A surface rich in alanine poses an awkward chemical problem, because methyl groups give a binder little to grip and no side-chain hydrogen bonds to make. The site considered here, on a metal-binding protein from Alphaproteobacteria, combines alanine-rich helices with a loop, stretches of strand and scattered charges. An antibody Fv has to cover the nonpolar parts while accommodating the polar groups between them.

Target sequence: MTVTLHVCTTCRAGQPVAEGDATPGLRLHAALAADAPEGVTVRPVECLSACSQGCAVALSAPGRWSYVYGRLEEADAPAILEGAAAYAGASDGIVPWRERPEIFRKQSLARLPPIGEMP

Starting Fv: VH: QVQLVQSGAEVKKPGSSVKVSCKASGGTFSEDVFSWVRQAPGQGLEYLGWIVPGSGVTKYNEKFKGRVTITADKSTSTAYMELSSLRSEDTAVYYCARLVASYEYLGGALAYWGQGTMVTVSS VL: DVVMTQSPLSLPVTLGQPASISCRSSQSFDSLLARSGLYWFQQRPGQSPRRLIYKVSERFSGVPDRFSGSGSGTDFTLKISRVEAEDVGVYYCMQAPNGIHTFGQGTKLEIK

Co-folded model of the target and the binder:
């Protein structure tokens, strides 16, 4: 069952970016895309409206809870993909707290209820 | 349908460079990951690196540092691999391979392969 | 650097008999991500490689059920329950942690 990992590509992580160089968000997207496990679709998005000091990603799938995480760096890509794989295995999108990577436990920005679920 | 069509065989002299092309159809060229893998005659597969065409971000196998350049042209949906300072041990079939990011195709690492390009390096 | 070591490197098999190929990684694959990155590929003579198995044991669409994968940690196995003539080729294990794909050296399967 396929879930989507959305990656903000406009993130500059509070740093100047030289003309022609990829932003920190673009570098994070590429690292995630290149190593994405089966069942996880990595998609770029220009903005997740969480742009402050770090990069943000979001996990979503039809009928599942959605999660937004922030303050991420390119070096976090392995842990992000581990969390995405765990999310892919959770039918309602709710991964038990102790099974989440540390960055997903400490750097959660928001969660959203499923589309089409009862309140 | 996703297809990868590579440029034809090349014969090169030591010290020169070769640039192999990989024209893609289907999928979402800009979001996908295009990888290059080579196989010397009678030998196994050796990974060279990848590019995401939309961002231009690349990553290379350190074994080839400084000799491999991977590029992409979005207007022609074509990825390229250039290998410089050629040696006889660079004689191999060079493959492009594609990770399709679109959920429409449900791709994954090295999901689609080109037909291969034989590069022969000899005096 | 991750090193993938296959054995045997050459595997002659009688048609209809089982075959087993081992792959050992220099690093452990106990995490969910490591398991998701472990693949088996088949390269028939004169063809480009194709994917057989992902996540240690999951078959790709169109792969016959006579192919099975197993293993954990650093030790993994590809089994063919009954070898057919079309199974001739070279088999590779692969992982891609950190986006750099590392292949085993290959196991050449051939019919006796």
């Amino acid at each position: 069952m396929t879930v989507t990992l959305h990656v903000c590509t406009t993130c500059r992580a509070g740093q100047p970016v030289a003309e022609g160089d990829a932003t920190p968000g673009l570098r994070l997207h590429a690292a995630l895309a290149a190593d994405a496990p089966e069942g996880v679709t990595v998609r770029p998005v220009e903005c997740l409206s969480a742009c402050s000091q770090g990069c943000a990603v979001a996990l979503s799938a039809p009928g599942r809870w959605s999660y937004v995480y922030g303050r991420l760096e390119e070096a976090d890509a392995p842990a992000i993909l581990e969390g995405a794989a765990a999310y892919a295995g959770a039918s309602d999108g709710i991964v038990p707290w102790r099974e989440r990577p540390e960055i997903f436990r400490k750097q959660s920005l928001a969660r959203l209820p499923p589309i089409g679920e009862m309140p | 349908q996703v297809q990868l069509v590579q440029s034809g065989a090349e014969v090169k002299k030591p010290g020169s460079s070769v640039k192999v092309s990989c024209k893609a159809s289907g999928g979402t060229f800009s979001e996908d990951v295009f990888s290059w893998v080579r196989q010397a005659p009678g030998q196994g597969l050796e990974y060279l690196g990848w590019i995401v065409p939309g961002s231009g971000v690349t990553k290379y196998n350190e074994k080839f540092k400084g000799r491999v350049t991977i590029t992409a042209d979005k207007s022609t949906s074509t990825a390229y691999m250039e290998l410089s300072s050629l040696r006889s041990e660079d004689t191999a079939v060079y493959y492009c391979a594609r990770l399709v990011a679109s959920y429409e195709y449900l791709g994954g690492a090295l999901a689609y392969w080109g037909q291969g390009t034989m590069v022969t390096v000899s005096s | 650097d991750v090193v993938m070591t296959q054995s045997p490197l050459s595997l002659p098999v009688t048609l209809g008999q089982p075959a087993s190929i081992s792959c050992r990684s220099s690093q452990s694959f106990d995490s969910l991500l490591a398991r998701s990155g472990l693949y088996w590929f088949q390269q028939r003579p004169g063809q480009s490689p194709r994917r057989l198995i992902y996540k240690v044991s999951e078959r790709f669409s169109g792969v016959p059920d006579r192919f099975s994968g197993s293993g954990s940690g650093t030790d993994f196995t590809l089994k063919i329950s009954r070898v057919e003539a079309e199974d001739v080729g070279v088999y590779y294990c692969m992982q891609a942690p950190n986006g750099i794909h590392t292949f085993g050296q290959g196991t050449k399967l051939e019919i006796k």

All structures and outcomes below come from a structural model and remain predictions, untested by measurement. Numbering is sequential along each chain and follows no antibody scheme. Binder residues are marked VH or VL, and unmarked residues belong to the target. Each design is compared with its parent, the best design up to that point.

At the start, CDR-H2 lies against the target helix running from Leu26 to Asp35, and CDR-L1 rests on the helix that includes Leu81 and Ala85. Salt bridges join VH Glu31 to Arg43 and VL Arg51 to Glu38.

## Design 1: VH Gly108

Changing VH glycine 108 to leucine is predicted to be strongly deleterious. This CDR-H3 glycine only grazes Glu38 in the target's loop, yet with leucine the model cannot place the antibody reliably. The position may lack room for a side chain, or need a backbone shape that glycine adopts most easily. The starting Fv remains the parent.

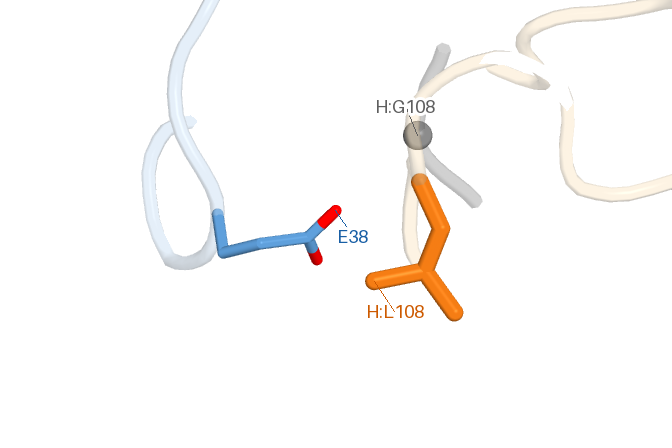
VH glycine 108 to leucine beside Glu38, with the old side chain in gray, the new one in orange and the target in blue. Here and below, any dashes link polar atoms that lie close in one sampled model; the discussion ignores those that don't recur across predictions.

## Design 2: VL Ser36

VL serine 36 to aspartate brings a large predicted loss. The CDR-L1 serine sits just within reach of Pro37, and the variant has no dependable binding arrangement. A carboxylate near the acidic Asp35 and Glu38 could be repelled, though that is only an inference. Serine stays.

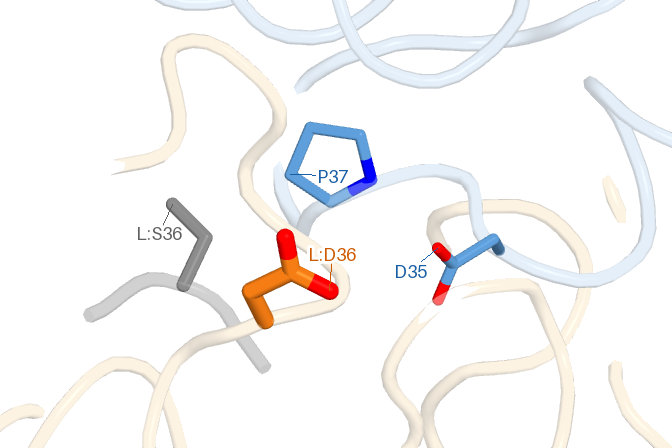
VL serine 36 to aspartate near Asp35 and Pro37, with the variant superimposed on the parent's pose.

## Design 3: VH Ala101

With VH alanine 101 changed to phenylalanine, predicted affinity rises. The alanine in CDR-H3 scarcely reaches Thr41, Val42 and Arg43. Phenylalanine lies against Ala33, Ala36, Thr41 and Val42, and a backbone hydrogen bond forms with Arg43. Its ring appears to fill the space between helix and strand, burying nonpolar surface that a methyl group cannot reach. This design becomes the parent.

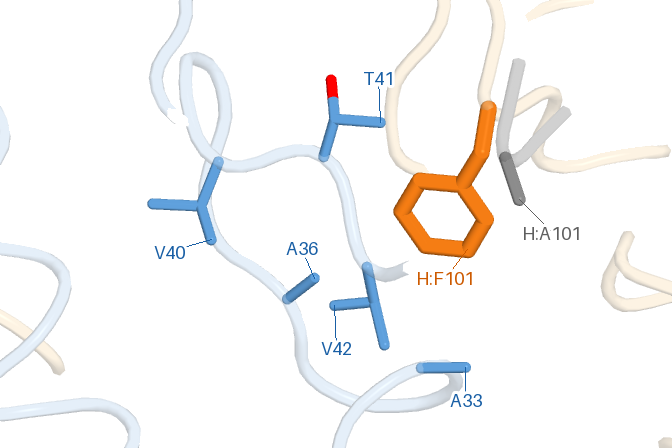
VH alanine 101 to phenylalanine among Ala33, Ala36, Val40, Thr41 and Val42.

## Design 4: VL Leu32

VL leucine 32 to histidine is predicted to be neutral. Leucine covers Ala85 and Ala86 and has a backbone hydrogen bond to Glu82, whereas histidine only brushes these residues and Glu99. The bond between VH Phe101 and Arg43 also disappears. The contacts do not explain why this costs so little, and the parent keeps leucine.

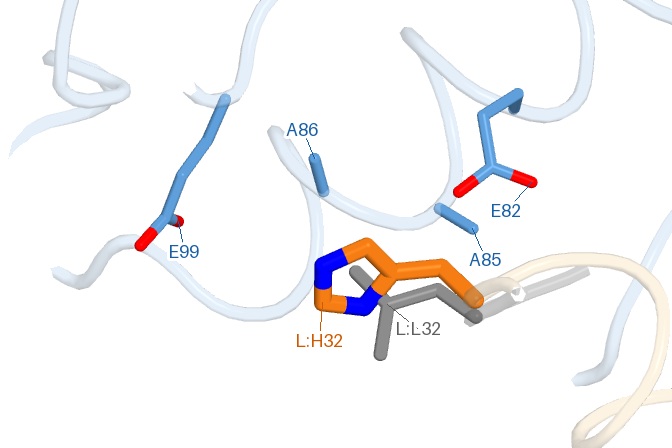
VL leucine 32 to histidine with Glu82, Ala85, Ala86 and Glu99.

## Design 5: VH Ser55

Changing VH serine 55 to phenylalanine makes the Fv much less likely to bind, by the model. The small CDR-H2 serine fits against Leu26, while the variant yields no trustworthy complex. A ring probably needs more space than this part of the helix leaves, so serine is retained.

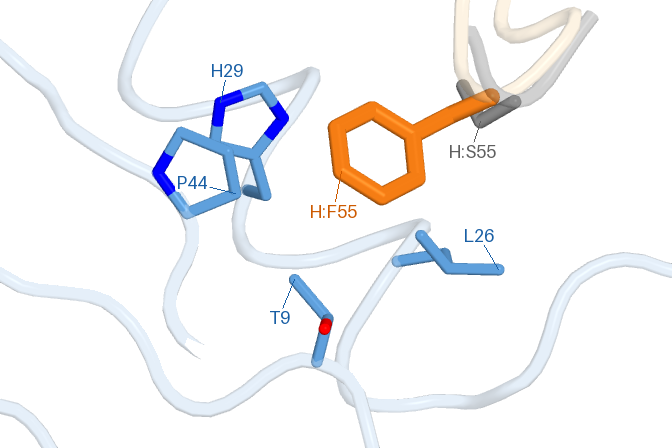
VH serine 55 to phenylalanine, overlaid on the parent's pose near Thr9, Leu26, His29 and Pro44.

## Design 6: VH Val57

VH valine 57 to isoleucine comes out ahead in the prediction. In the parent, this CDR-H2 valine rests on Ala30. Isoleucine keeps that contact and extends to Ala22, Leu26 and Arg27. The extra carbon plausibly improves the fit along the helix while preserving the branched shape. The change is carried forward.

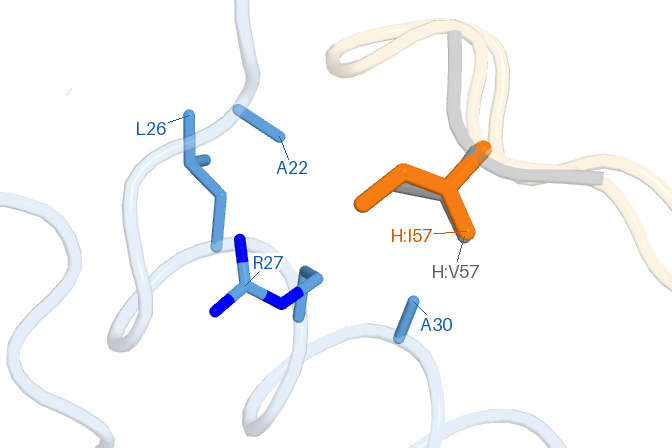
VH valine 57 to isoleucine with Ala22, Leu26, Arg27 and Ala30.

## Design 7: VH Gly107

Predicted affinity falls sharply on changing VH glycine 107 to valine. Glycine skims Pro37 and Glu38. Valine also comes near Gly39, Val40 and Thr41, but settles firmly against none of them. These faint contacts do not explain the loss, which may reflect a branched side chain straining the CDR-H3 backbone. Glycine is kept.

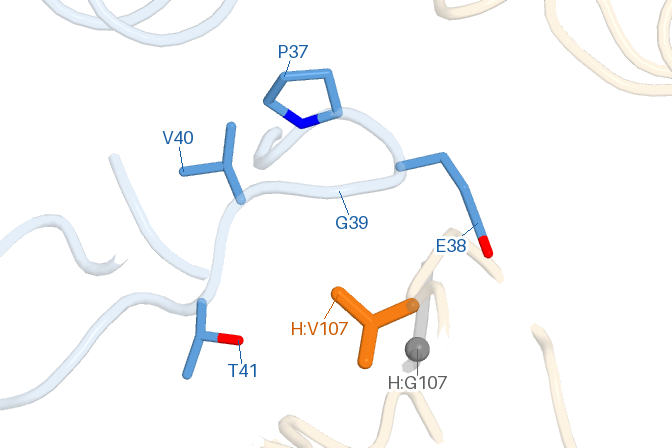
VH glycine 107 to valine beside the target segment from Pro37 to Thr41.

## Design 8: VH Leu99

VH leucine 99 to lysine gives a large predicted gain. Leucine, in CDR-H3, makes only glancing contact with Ala33 and Ala36, but lysine donates hydrogen bonds to the backbone of Ala33, Ala34 and Ala36. The target helix ends here, and a helix's last turn has carbonyl oxygens without their usual partners. The positive ammonium group likely caps them.

Elsewhere, VH Tyr103 gains contact with Thr2 and VH Leu106 with Thr41, while VH Val33 leaves Ala34. This design is the new parent.

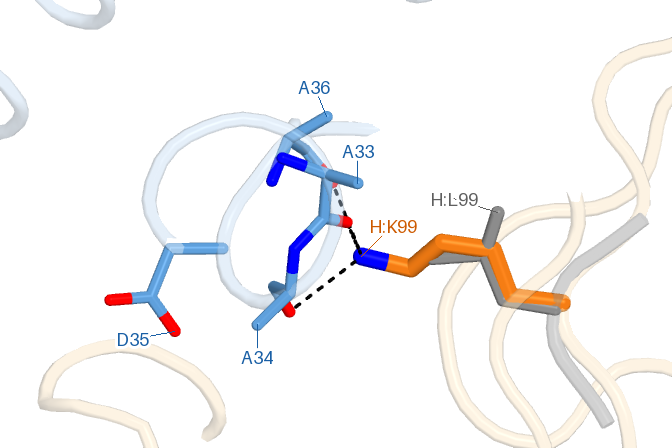
VH leucine 99 to lysine with Ala33, Ala34, Asp35 and Ala36.

## Design 9: VH Glu31

Changing VH glutamate 31 to isoleucine leaves predicted affinity about level. Both residues lie against Pro44, but isoleucine gives up the CDR-H1 salt bridge to Arg43. The contacts of VH Tyr103 with Thr2 and VH Leu106 with Thr41 also go. The salt bridge may contribute little overall, as often happens when water competes for the charges. The parent is unchanged.

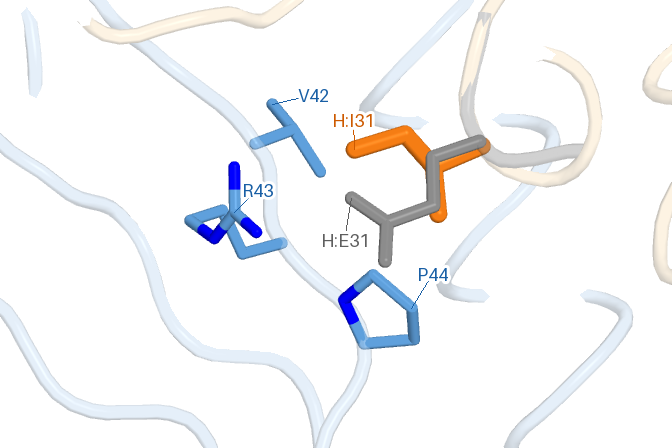
VH glutamate 31 to isoleucine near Val42, Arg43 and Pro44.

## Design 10: VL Tyr39

VL tyrosine 39 to phenylalanine comes out roughly even in the prediction. Tyrosine both leans on Glu38 and hydrogen-bonds to it. Without the hydroxyl, the ring hardly meets Glu38, and VH Leu106 also loses Thr41. Glu38 has other partners, including VL Arg51, which may make this bond dispensable. Tyrosine remains.

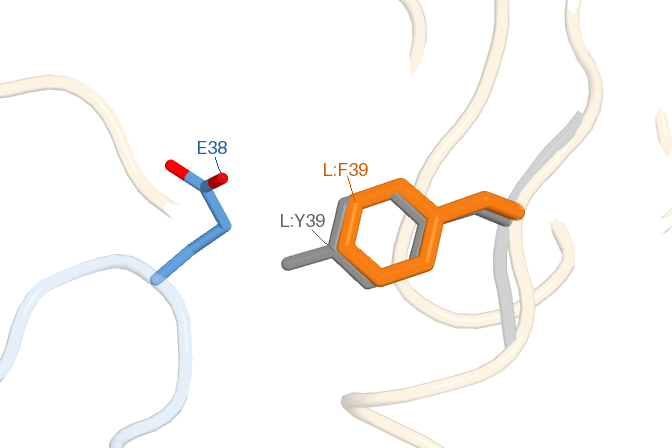
VL tyrosine 39 to phenylalanine beside Glu38.

## Design 11: VL Phe60

VL phenylalanine 60 to isoleucine produces no clear predicted gain or loss. The CDR-L2 ring sits against Glu38, while isoleucine makes only marginal contact. Covering this charged residue with a nonpolar ring apparently adds little. The change is not taken up.

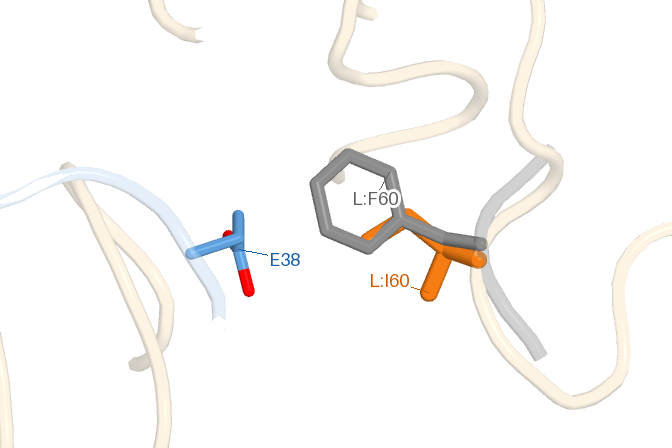
VL phenylalanine 60 to isoleucine beside Glu38.

## Design 12: VH Gly108

VH glycine 108 to lysine comes out behind in the prediction. In the current parent, glycine has a backbone hydrogen bond to Glu38. Lysine loses it and merely brushes Thr2 and Thr41. VH Tyr103 and VH Leu106 both lose their packing against Thr2, and VH Tyr103 its hydrogen bond to Thr4.

Since leucine and lysine differ chemically and both fare poorly here, the likely problem is that a large side chain disturbs the loop. Glycine stays.

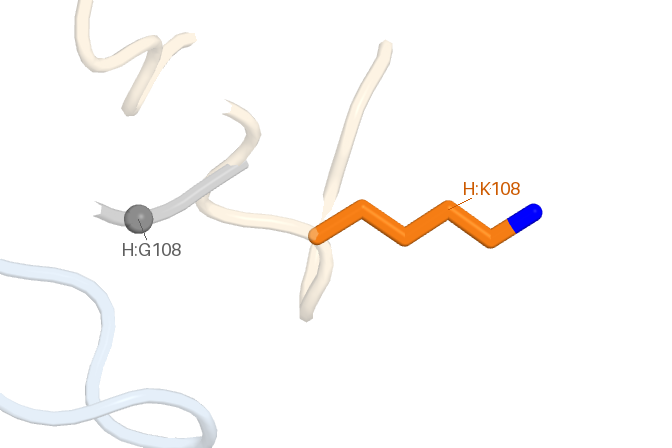
VH glycine 108 to lysine, with the parent superimposed on the variant's pose.

## Design 13: VH Glu31

Changing VH glutamate 31 to aspartate is predicted to be neutral. The shorter acid keeps contact with Pro44 but loses the salt bridge to Arg43, while VH Phe101 picks up a backbone hydrogen bond to that arginine. Together with the isoleucine result, this suggests that the salt bridge is optional. The parent keeps glutamate.

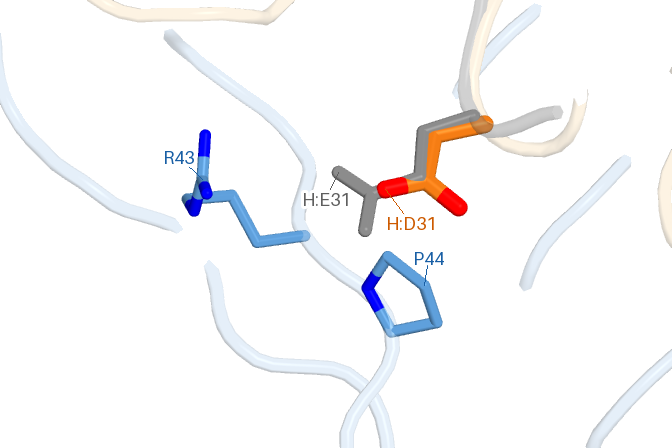
VH glutamate 31 to aspartate with Arg43 and Pro44.

## Design 14: VL Gly99

With VL glycine 99 changed to asparagine, the Fv is about as likely to bind as its parent, by the model. The CDR-L3 backbone hydrogen bond to Asp35 gives way to a light touch, and VH Gly108 loses its bond to Glu38. Nothing in the contacts shows what offsets these losses. Glycine is retained.

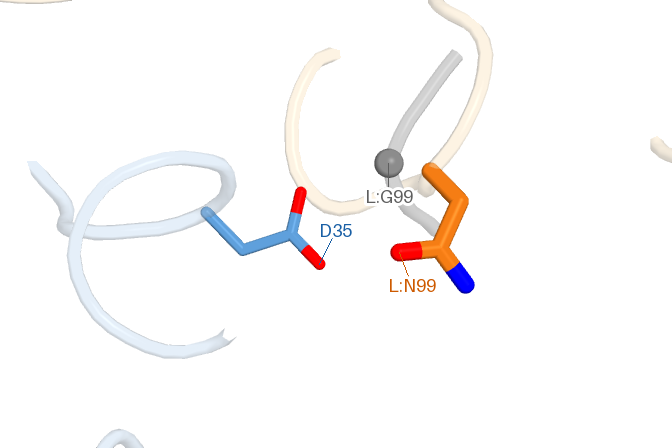
VL glycine 99 to asparagine beside Asp35.

## Design 15: VH Trp50

VH tryptophan 50 to glutamate is predicted to be strongly deleterious. The broad CDR-H2 indole covers Ala30 and Ala34, whereas glutamate holds no lasting contact with the target. VH Ile57 also loses Ala22 and Leu26, and VH Tyr103 loses Thr2. The change probably removes a nonpolar anchor and leaves a charge that methyl groups cannot satisfy. Tryptophan stays.

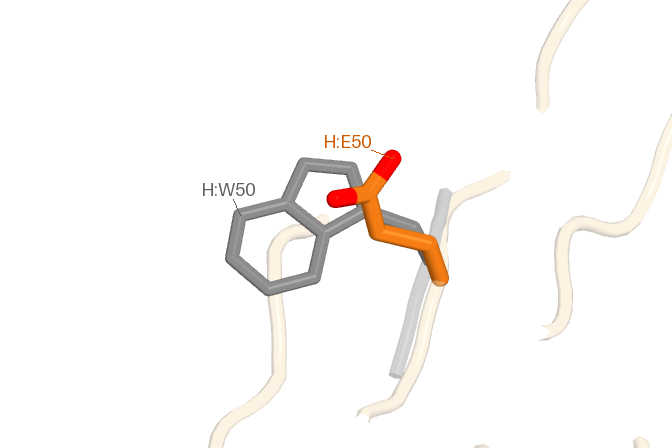
VH tryptophan 50 to glutamate, with the parent overlaid on the variant's pose.

## What this target wants

The best design overall is design 8, which comes out far ahead of the start in the prediction. It combines VH alanine 101 to phenylalanine, VH valine 57 to isoleucine and VH leucine 99 to lysine.

Final Fv: VH: QVQLVQSGAEVKKPGSSVKVSCKASGGTFSEDVFSWVRQAPGQGLEYLGWIVPGSGITKYNEKFKGRVTITADKSTSTAYMELSSLRSEDTAVYYCARKVFSYEYLGGALAYWGQGTMVTVSS VL: DVVMTQSPLSLPVTLGQPASISCRSSQSFDSLLARSGLYWFQQRPGQSPRRLIYKVSERFSGVPDRFSGSGSGTDFTLKISRVEAEDVGVYYCMQAPNGIHTFGQGTKLEIK

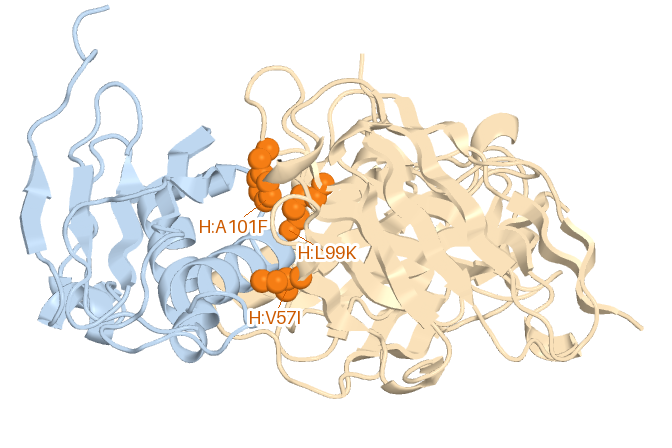
The whole final complex, with the target in pale blue, the binder in pale orange and the side chains that differ from the start as orange spheres.

The predictions favor nonpolar side chains fitted around the helix that carries Ala30 and Ala34: tryptophan at VH 50 over those alanines, isoleucine at VH 57 toward its beginning, and phenylalanine at VH 101 between helix and strand. At the helix's end they strongly favor lysine over leucine at VH 99, where it can donate hydrogen bonds to the target backbone.

The model is more tolerant at VH 31 and at VL 32, 39, 60 and 99, where the individual changes tried make little difference despite lost contacts. VL Arg51 against Glu38, VL Leu33 on the other helix, and VH Tyr103 and VH Leu106 on the strand threonines also form part of the interface, but their importance is not tested directly.

The predictions favor keeping glycine at VH 107 and VH 108, and avoiding a bulky ring at VH 55 or an acid at VL 36 or VH 50. Added size is predicted to help where it reaches suitable target surface, while a small residue with few contacts can still be hard to replace.